# Fitting a nanobody to the surface of ThiS

A phenylalanine sits in a β-strand of the bacterial thiamine biosynthesis protein ThiS, with a glutamate on one side and an isoleucine on the other. That strand, the end of a nearby helix and the loop that follows it form the site for our binder, a nanobody of 124 residues. Every structure here is computed, as is every judgment that a change strengthens, weakens or preserves binding, and none of it is measured.

The target sequence is: MNRVNFKIYINGKEFIIKENTTLTQLIEKLDLGKKSFALAVNSEVIKKENFESFIILPHSKIEIISAVGGG

The starting nanobody is: QVQLQQSGGGLVQAGGSLRLSCAASGRTFSTAAMGWFRQAPGKEREFVGGIRWSSGSTTYADSVRGRFTISRDDAKATVYLQMNSLKPEDTAVYYCATTQYLDRTLEDGRDNIWGQGTQVTVSS

Modelled complex:
């Protein structure tokens, strides 16, 4: 059974994800779960304590902000 | 949309080496994974190897493990396939592929974006 897929943007790059994806799940798919970062959705910073309850919507613009970028 | 431009390929003697290149372009370019498939005459297209964008993790088919290496240059949005110790059995059209789906593997093949293909011929 396939869920609906939709487009999002991460740091200006286009990706496709399944509906009902939380920010926690996104961070896991990006292998960022053990890294330090800040995250904004549509220019609003989301605290990590709210990631599990945050359902990503179609065409969301996600910015992942790190004081020390990965290499 | 994302477009893939392949380069490299050609004729080489058994035991030799070749490097294939695949450059992605597009204003909002991104890939969840990029990699290579190949199709020999009369056979089905088969997965050769791939690399995931986020982790840099690579995967190879058993038939090429230890001989082929995938690398990337993120600044150029380019993936390379270094083919060493080439055998006549490696003769095929090689296709670069990419997917934008974070939840899929490249091997699935559905909704992959494909390059134009390049011929690799290994003579004995």
């Amino acid at each position: 059974m396939n869920r609906v897929n939709f487009k999002i943007y991460i740091n200006g790059k286009e990706f496709i994800i399944k509906e009902n994806t939380t920010l926690t799940q996104l961070i896991e798919k990006l292998d960022l779960g053990k890294k330090s970062f800040a995250l904004a959705v549509n220019s609003e910073v989301i605290k990590k304590e709210n990631f599990e309850s945050f359902i990503i919507l179609p065409h969301s613009k996600i910015e992942i902000i790190s004081a020390v970028g990965g290499g | 949309q994302v477009q893939l431009q392949q380069s490299g390929g050609g004729l080489v003697q058994a035991g030799g080496s070749l490097r294939l290149s695949c450059a992605a372009s597009g204003r909002t370019f991104s890939t969840a994974a990029m990699g290579w498939f190949r199709q020999a005459p009369g056979k089905e297209r088969e997965f050769v190897g791939g690399i995931r964008w986020s982790s840099g993790s690579t995967t190879y088919a058993d038939s090429v493990r230890g001989r082929f290496t995938i690398s990337r240059d993120d600044a150029k949005a380019t993936v390379y396939l270094q083919m060493n110790s080439l055998k006549p059995e490696d003769t095929a059209v090689y296709y670069c592929a990419t997917t934008q789906y974070l939840d899929r593997t490249l091997e699935d093949g559905r909704d992959n974006i494909w390059g134009q293909g390049t011929q690799v011929t290994v003579s004995s």

Residues are numbered sequentially along each chain, without an antibody numbering scheme. In the starting model, the nanobody's CDR3 loop runs along the target strand and reaches the helix. CDR1 lies near the target's Lys13 to Phe15, and CDR2 extends to its Leu30 and Asp31. Each candidate makes one substitution in the reference, meaning the best design so far, and is compared with it.

## CDR3 and CDR2, from the strand to the helix

What happens with Asp103→Gly in the nanobody's CDR3? The substitution is predicted to diminish binding. In the reference, Asp103 forms a salt bridge with the target's Lys29, rests against that residue and Lys18, and hydrogen-bonds to the Lys18 backbone. The model cannot place the glycine candidate reliably, so its contacts are unknown. A carboxylate suits a spot between lysines, and losing it is the likely cost, although glycine may also loosen the loop.

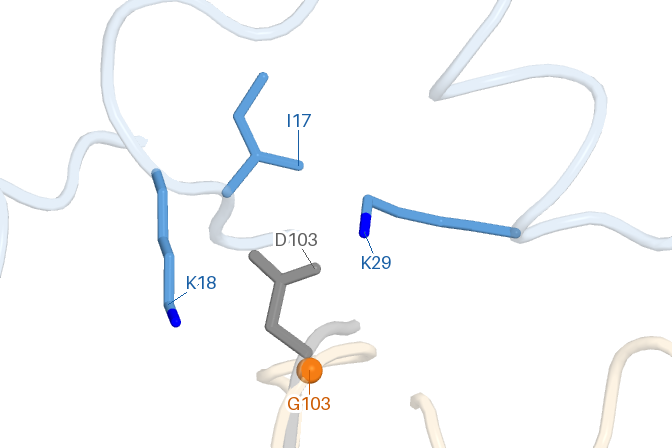
Asp103→Gly is laid onto the earlier design's pose beside the target's Ile17, Lys18 and Lys29, with the old side chain in gray, the new residue in orange and target residues in blue. Only one of the repeated predictions is pictured each time, with dashes for its possible hydrogen bonds; a bond that most other predictions lack is treated as absent in the text.

How does Ser54→Tyr fare in CDR2? It comes out about level in the prediction, and serine stays. The small serine leans on the target's Leu30, at the end of the helix. An aromatic ring could in principle cover more of a leucine, but this candidate has no trustworthy pose, so we cannot tell where the ring goes.

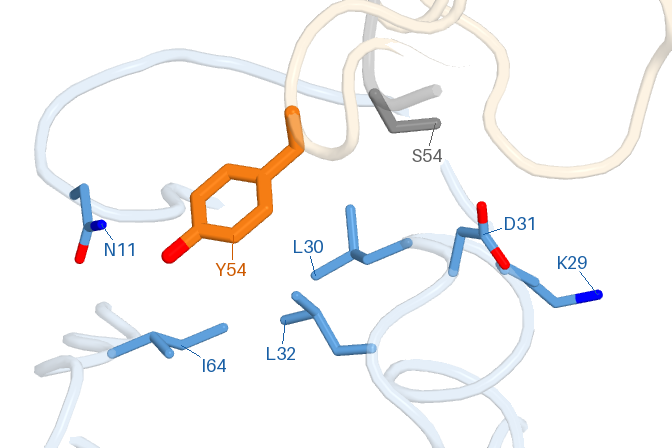
Ser54→Tyr is shown with target residues that include Lys29, Leu30, Asp31 and Leu32.

Back in CDR3, what does Gln100→Lys do? This candidate is less likely to bind, by the model. Gln100 lies against the target's Ile16, and the two residues are hydrogen-bonded backbone to backbone, as neighbouring strands are in a sheet. Lysine might seem a natural partner for the target's nearby Glu14, but no dependable pose emerges to support that pairing. A long, charged side chain may simply fit poorly here.

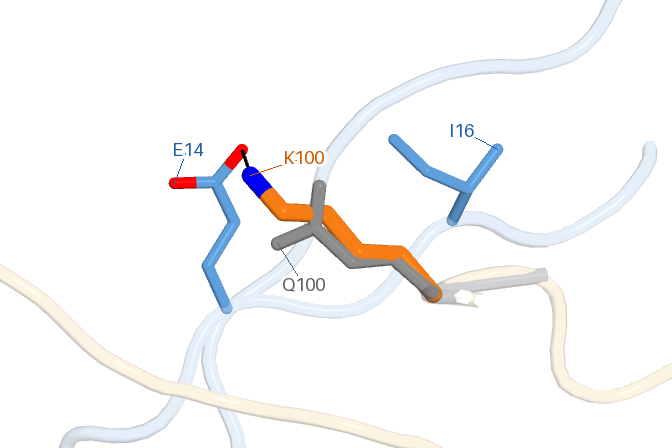
Gln100→Lys is shown beside the target's Glu14 and Ile16.

And what about Gln100→Tyr? It scores below the reference, so glutamine remains. The model again leaves the placement uncertain, and we cannot say whether the backbone bond to the target's Ile16 survives. Lysine and tyrosine differ greatly in chemistry, yet one is longer than glutamine and the other bulkier, which suggests that room is limited where the two backbones meet.

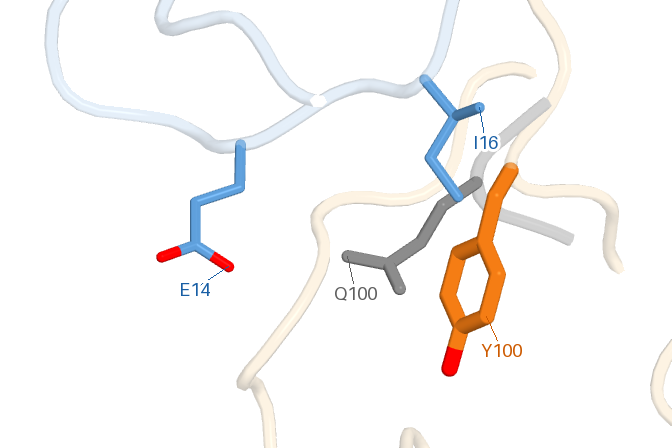
Gln100→Tyr is shown with Glu14 and Ile16 of the target.

What does the model make of Ser54→Asn in CDR2? The predicted effect is positive, and this candidate becomes the reference. Where serine only rests against the target's Leu30, asparagine hydrogen-bonds to that residue's backbone. The last turn of a helix has carbonyl groups without helical partners, and a side-chain amide is well suited to meeting them. Since tyrosine brings no gain here, the benefit probably comes from a well-placed polar group rather than from added size.

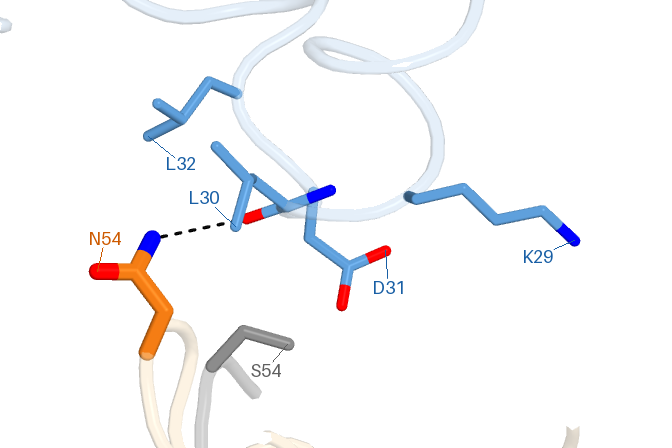
Ser54→Asn is shown next to the target's Lys29, Leu30, Asp31 and Leu32.

## Around the target's Phe15

Turning to CDR1, does Thr28→Met make a difference? Predicted binding is essentially unchanged, and the substitution is not kept. Threonine only grazes the target's Glu14, while methionine brushes its Gly12 and Lys13 just as lightly. Elsewhere, the nanobody's Ala32 loses contact with the target's Phe15. The side chain at position 28 seems too peripheral to matter much.

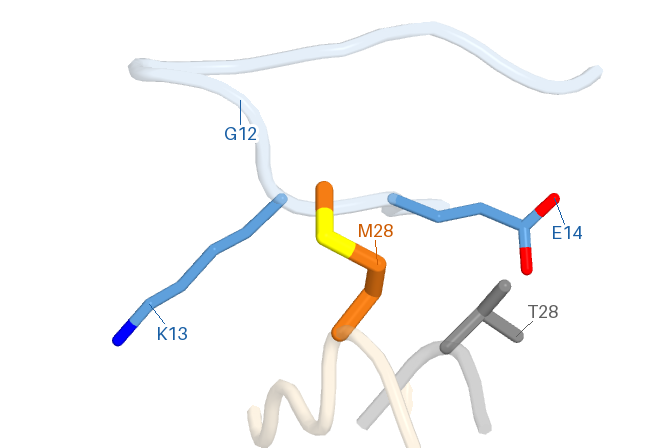
Thr28→Met is shown near Gly12, Lys13 and Glu14 of the target.

How does the interface respond to Ala32→Asp, further along CDR1? The candidate comes out far behind in the prediction. In the reference, the methyl group of Ala32 sits against the target's Phe15, a simple nonpolar contact. No reliable pose is found with aspartate. The likely trouble is that a charged group pressed against an aromatic ring gives up surrounding water without gaining a good partner.

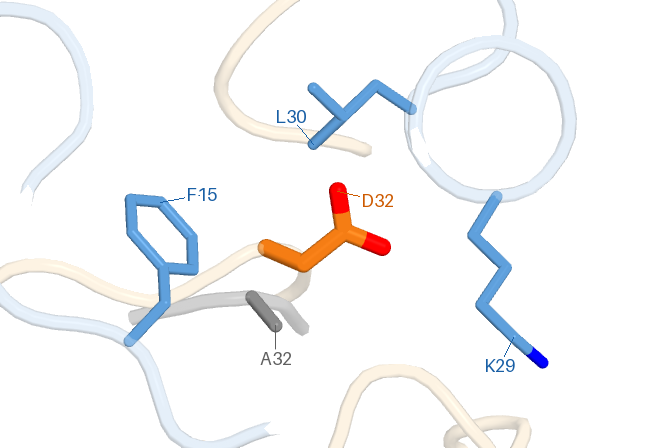
Ala32→Asp is shown with the target's Phe15, Lys29 and Leu30.

Next door in the nanobody, what comes of Thr31→Ile? It is predicted to diminish binding sharply. Thr31 makes only glancing contact with the target's Phe15, and the isoleucine candidate cannot be positioned with confidence. So faint a contact does not explain so large a loss. The threonine may help shape its own loop, but in any case a greasier side chain near Phe15 is no automatic gain.

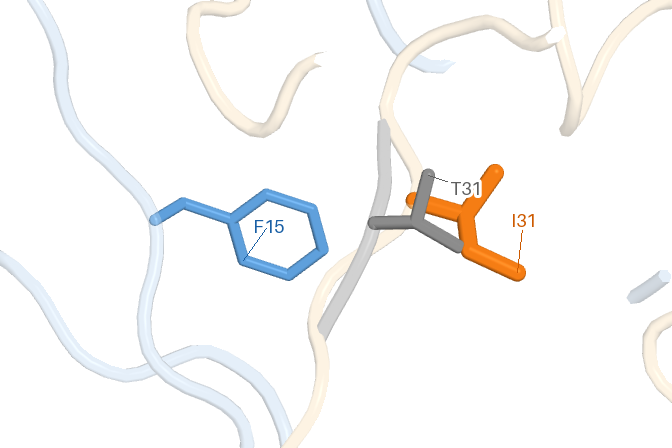
Thr31→Ile is shown beside Phe15 of the target.

What follows from exchanging one nonpolar residue for another, with Leu102→Met in CDR3? By the model, this candidate is much less likely to bind. Leu102 nestles among the target's Phe15, Ile17 and Leu30, bridging strand and helix, while its backbone hydrogen-bonds to that of Ile16. The methionine version yields no convincing pose. Both residues are hydrophobic, so shape is the probable difference: branched leucine may fill this patch in a way that the longer, more flexible methionine cannot.

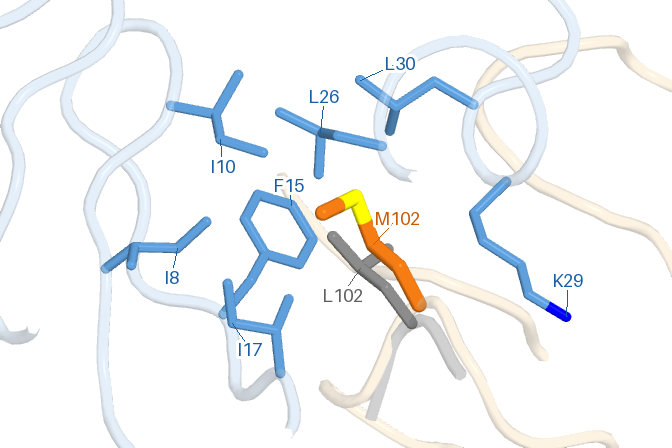
Leu102→Met is laid onto the earlier design's pose, among target residues that include Phe15, Ile17, Leu26 and Leu30.

## CDR2 and the loop after the helix

What is the result of Ser55→Asn in CDR2? The predicted effect is strongly negative. In the reference, Ser55 sits against the target's Asp31 and hydrogen-bonds to it, a good use of a short hydroxyl side chain. Asparagine can also donate hydrogen bonds, but the model settles on no firm arrangement for it, perhaps because the larger amide does not fit at such close range. The same substitution can thus have opposite predicted effects at adjacent positions.

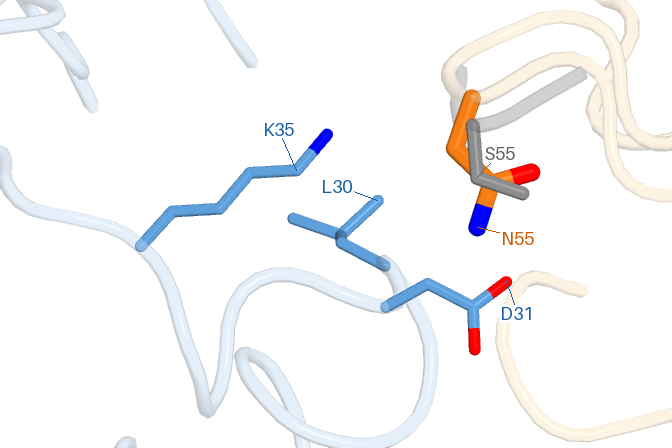
Ser55→Asn is laid onto the earlier design's pose, near the target's Leu30, Asp31 and Lys35.

## CDR1 and CDR3 along the strand edge

Does adding a hydroxyl through Phe29→Tyr in CDR1 matter? The candidate scores below the reference and is set aside. The nanobody's Phe29 has only a marginal contact with the target's Lys13, and the tyrosine candidate's pose is uncertain. The interface contacts offer little explanation. Phenylalanine at this position often tucks into a nanobody's own fold, where an extra hydroxyl could disturb the loop.

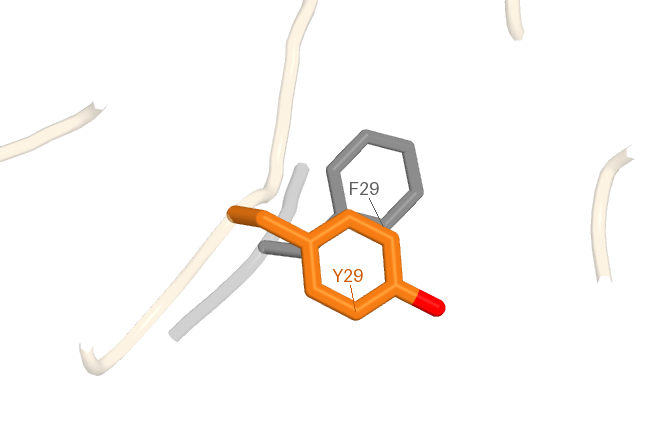
Phe29→Tyr is shown alone, as no target residue is close enough to be drawn.

What happens when Ser30→Gly removes a side chain from CDR1? It is predicted to boost binding greatly, and the candidate takes over as the reference. Serine lies against the target's Lys13 and Glu14 and hydrogen-bonds to the Glu14 backbone. Glycine bonds to Glu14 backbone to backbone instead.

New hydrogen bonds appear around it too. The backbone of the nanobody's Arg27 bonds to the target's Lys13, the backbone of its Thr28 pairs with that of Glu14, and its Gln100 also bonds to Glu14. A reasonable inference is that glycine, being small and able to adopt unusual backbone angles, lets CDR1 settle closely along the strand.

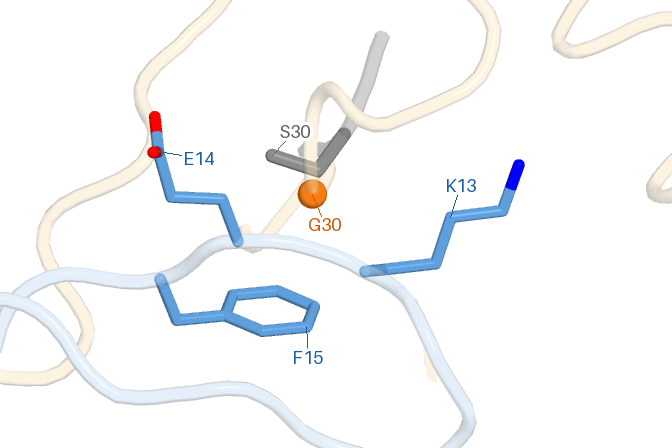
Ser30→Gly is shown against the target's Lys13, Glu14 and Phe15.

In CDR3, what does Tyr101→Phe change? The prediction hardly moves, so tyrosine is retained. Either ring lies against the target's Asn5 and Ile16. With the same contacts and much the same outcome, the aromatic ring appears to do the work, and the hydroxyl seems dispensable.

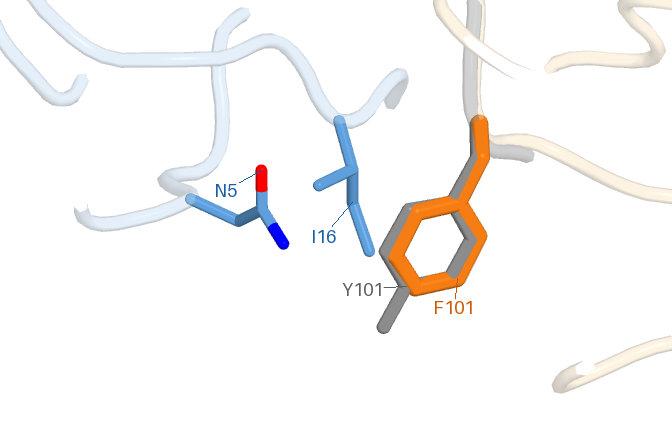
Tyr101→Phe is shown with Asn5 and Ile16 of the target.

How does the neighbouring Gln100→Asn compare? It comes out ahead in the prediction and is carried into the reference. Like glutamine, asparagine hydrogen-bonds to the backbone of the target's Glu14, pairs backbone to backbone with Ile16 and rests against that residue. It gives up glutamine's bond to the Glu14 side chain, so added contacts cannot explain the gain. A shorter amide may fit more easily, which agrees with the losses for lysine and tyrosine, although those were tried on an earlier reference.

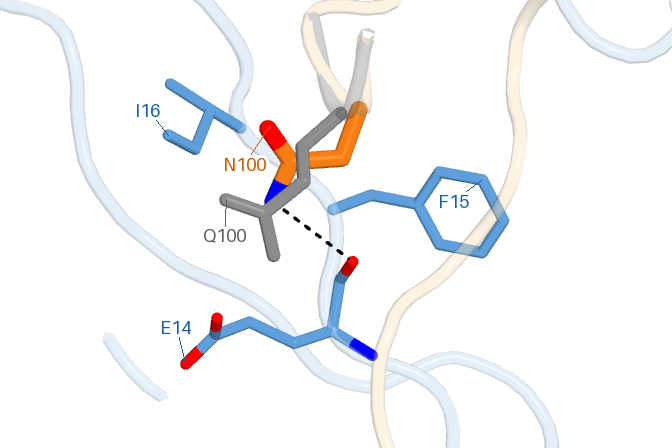
Gln100→Asn is shown alongside the target's Glu14, Phe15 and Ile16.

With CDR1 now lying along the strand, what does Thr28→Met do? The effect on predicted binding is again neutral, and threonine stays. Both residues make the same backbone-to-backbone hydrogen bond with the target's Glu14. The position now takes part in the interface through its main chain, which probably explains why the side chain can change at little cost.

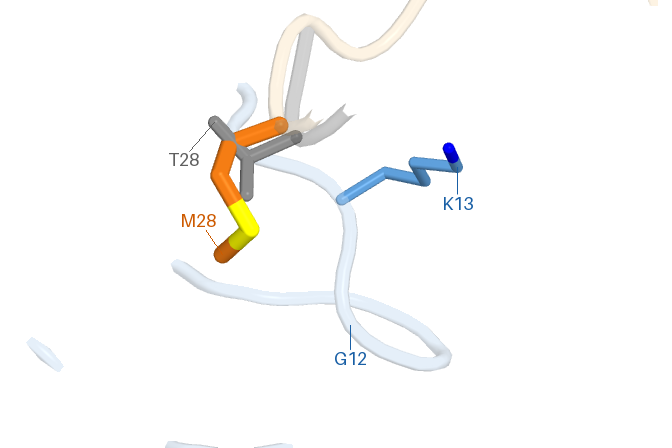
Thr28→Met is shown near the target's Gly12 and Lys13.

What if Gly30→Ser restores the nanobody's original residue in this setting? The candidate scores far below the reference, so glycine is kept. Serine again leans on the target's Lys13 and bonds to the Glu14 backbone, replacing glycine's main-chain pairing. The nanobody's Arg27 loses its bond to Lys13, and both Thr28 and Asn100 lose theirs to the Glu14 backbone. This reversal supports the idea that even a small side chain here holds the loop away from the strand.

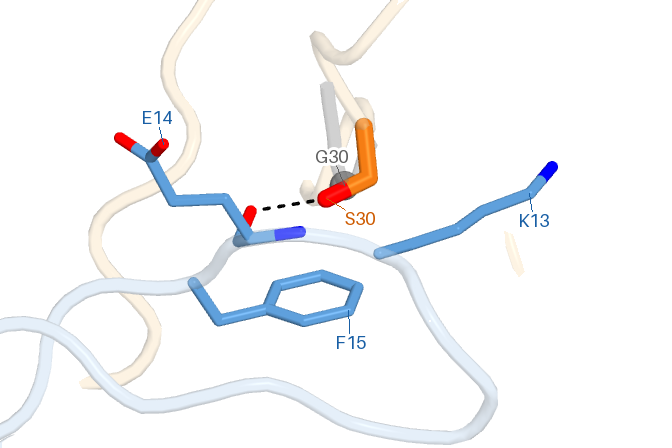
Gly30→Ser is shown with Lys13, Glu14 and Phe15 of the target.

## The whole interface

The best design carries Ser30→Gly, Ser54→Asn and Gln100→Asn. It comes out far ahead of the starting nanobody in the prediction, and its interface is modelled with confidence.

Its sequence is: QVQLQQSGGGLVQAGGSLRLSCAASGRTFGTAAMGWFRQAPGKEREFVGGIRWNSGSTTYADSVRGRFTISRDDAKATVYLQMNSLKPEDTAVYYCATTNYLDRTLEDGRDNIWGQGTQVTVSS

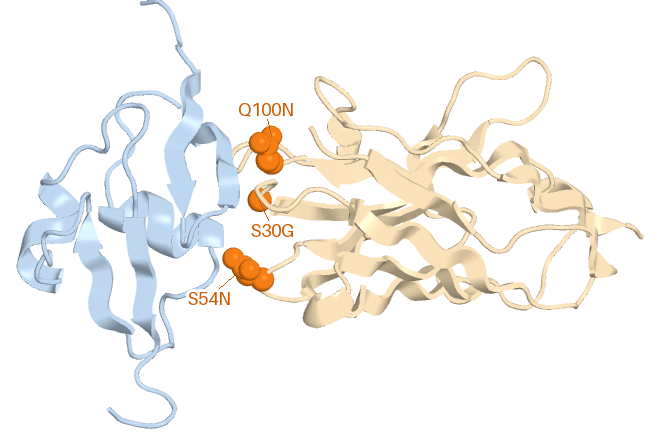
The whole final complex is shown with the target in pale blue, the nanobody in pale orange and the side chains that differ from the start as orange spheres.

Along the target's strand, from Lys13 to Ile16, the predictions favor a binder that comes close enough for main-chain hydrogen bonds. That means glycine at nanobody position 30 and a short amide at 100, while position 28 accepts threonine or methionine. On the nonpolar patch formed by the target's Phe15, Ile17 and Leu30, they favor leucine at binder position 102, with alanine at 32 against Phe15. An aromatic ring at 101, either tyrosine or phenylalanine, covers the target's Ile16.

Around the helix end, the predictions favor precisely placed polar groups. The nanobody's Asp103 pairs with the target's Lys29, its Asn54 bonds to the Leu30 backbone, and its Ser55 bonds to Asp31. In the final model its Arg52 also forms a salt bridge with Asp31, though no candidate tests that position.

In the binder, the predictions argue against restoring serine at 30, placing a negative charge at 32, using long or bulky residues at 100 and removing the carboxylate at 103. They also disfavor the modest-looking Phe29→Tyr, Thr31→Ile, Ser55→Asn and Leu102→Met. As modelled, ThiS rewards a close backbone fit and compact, well-matched side chains.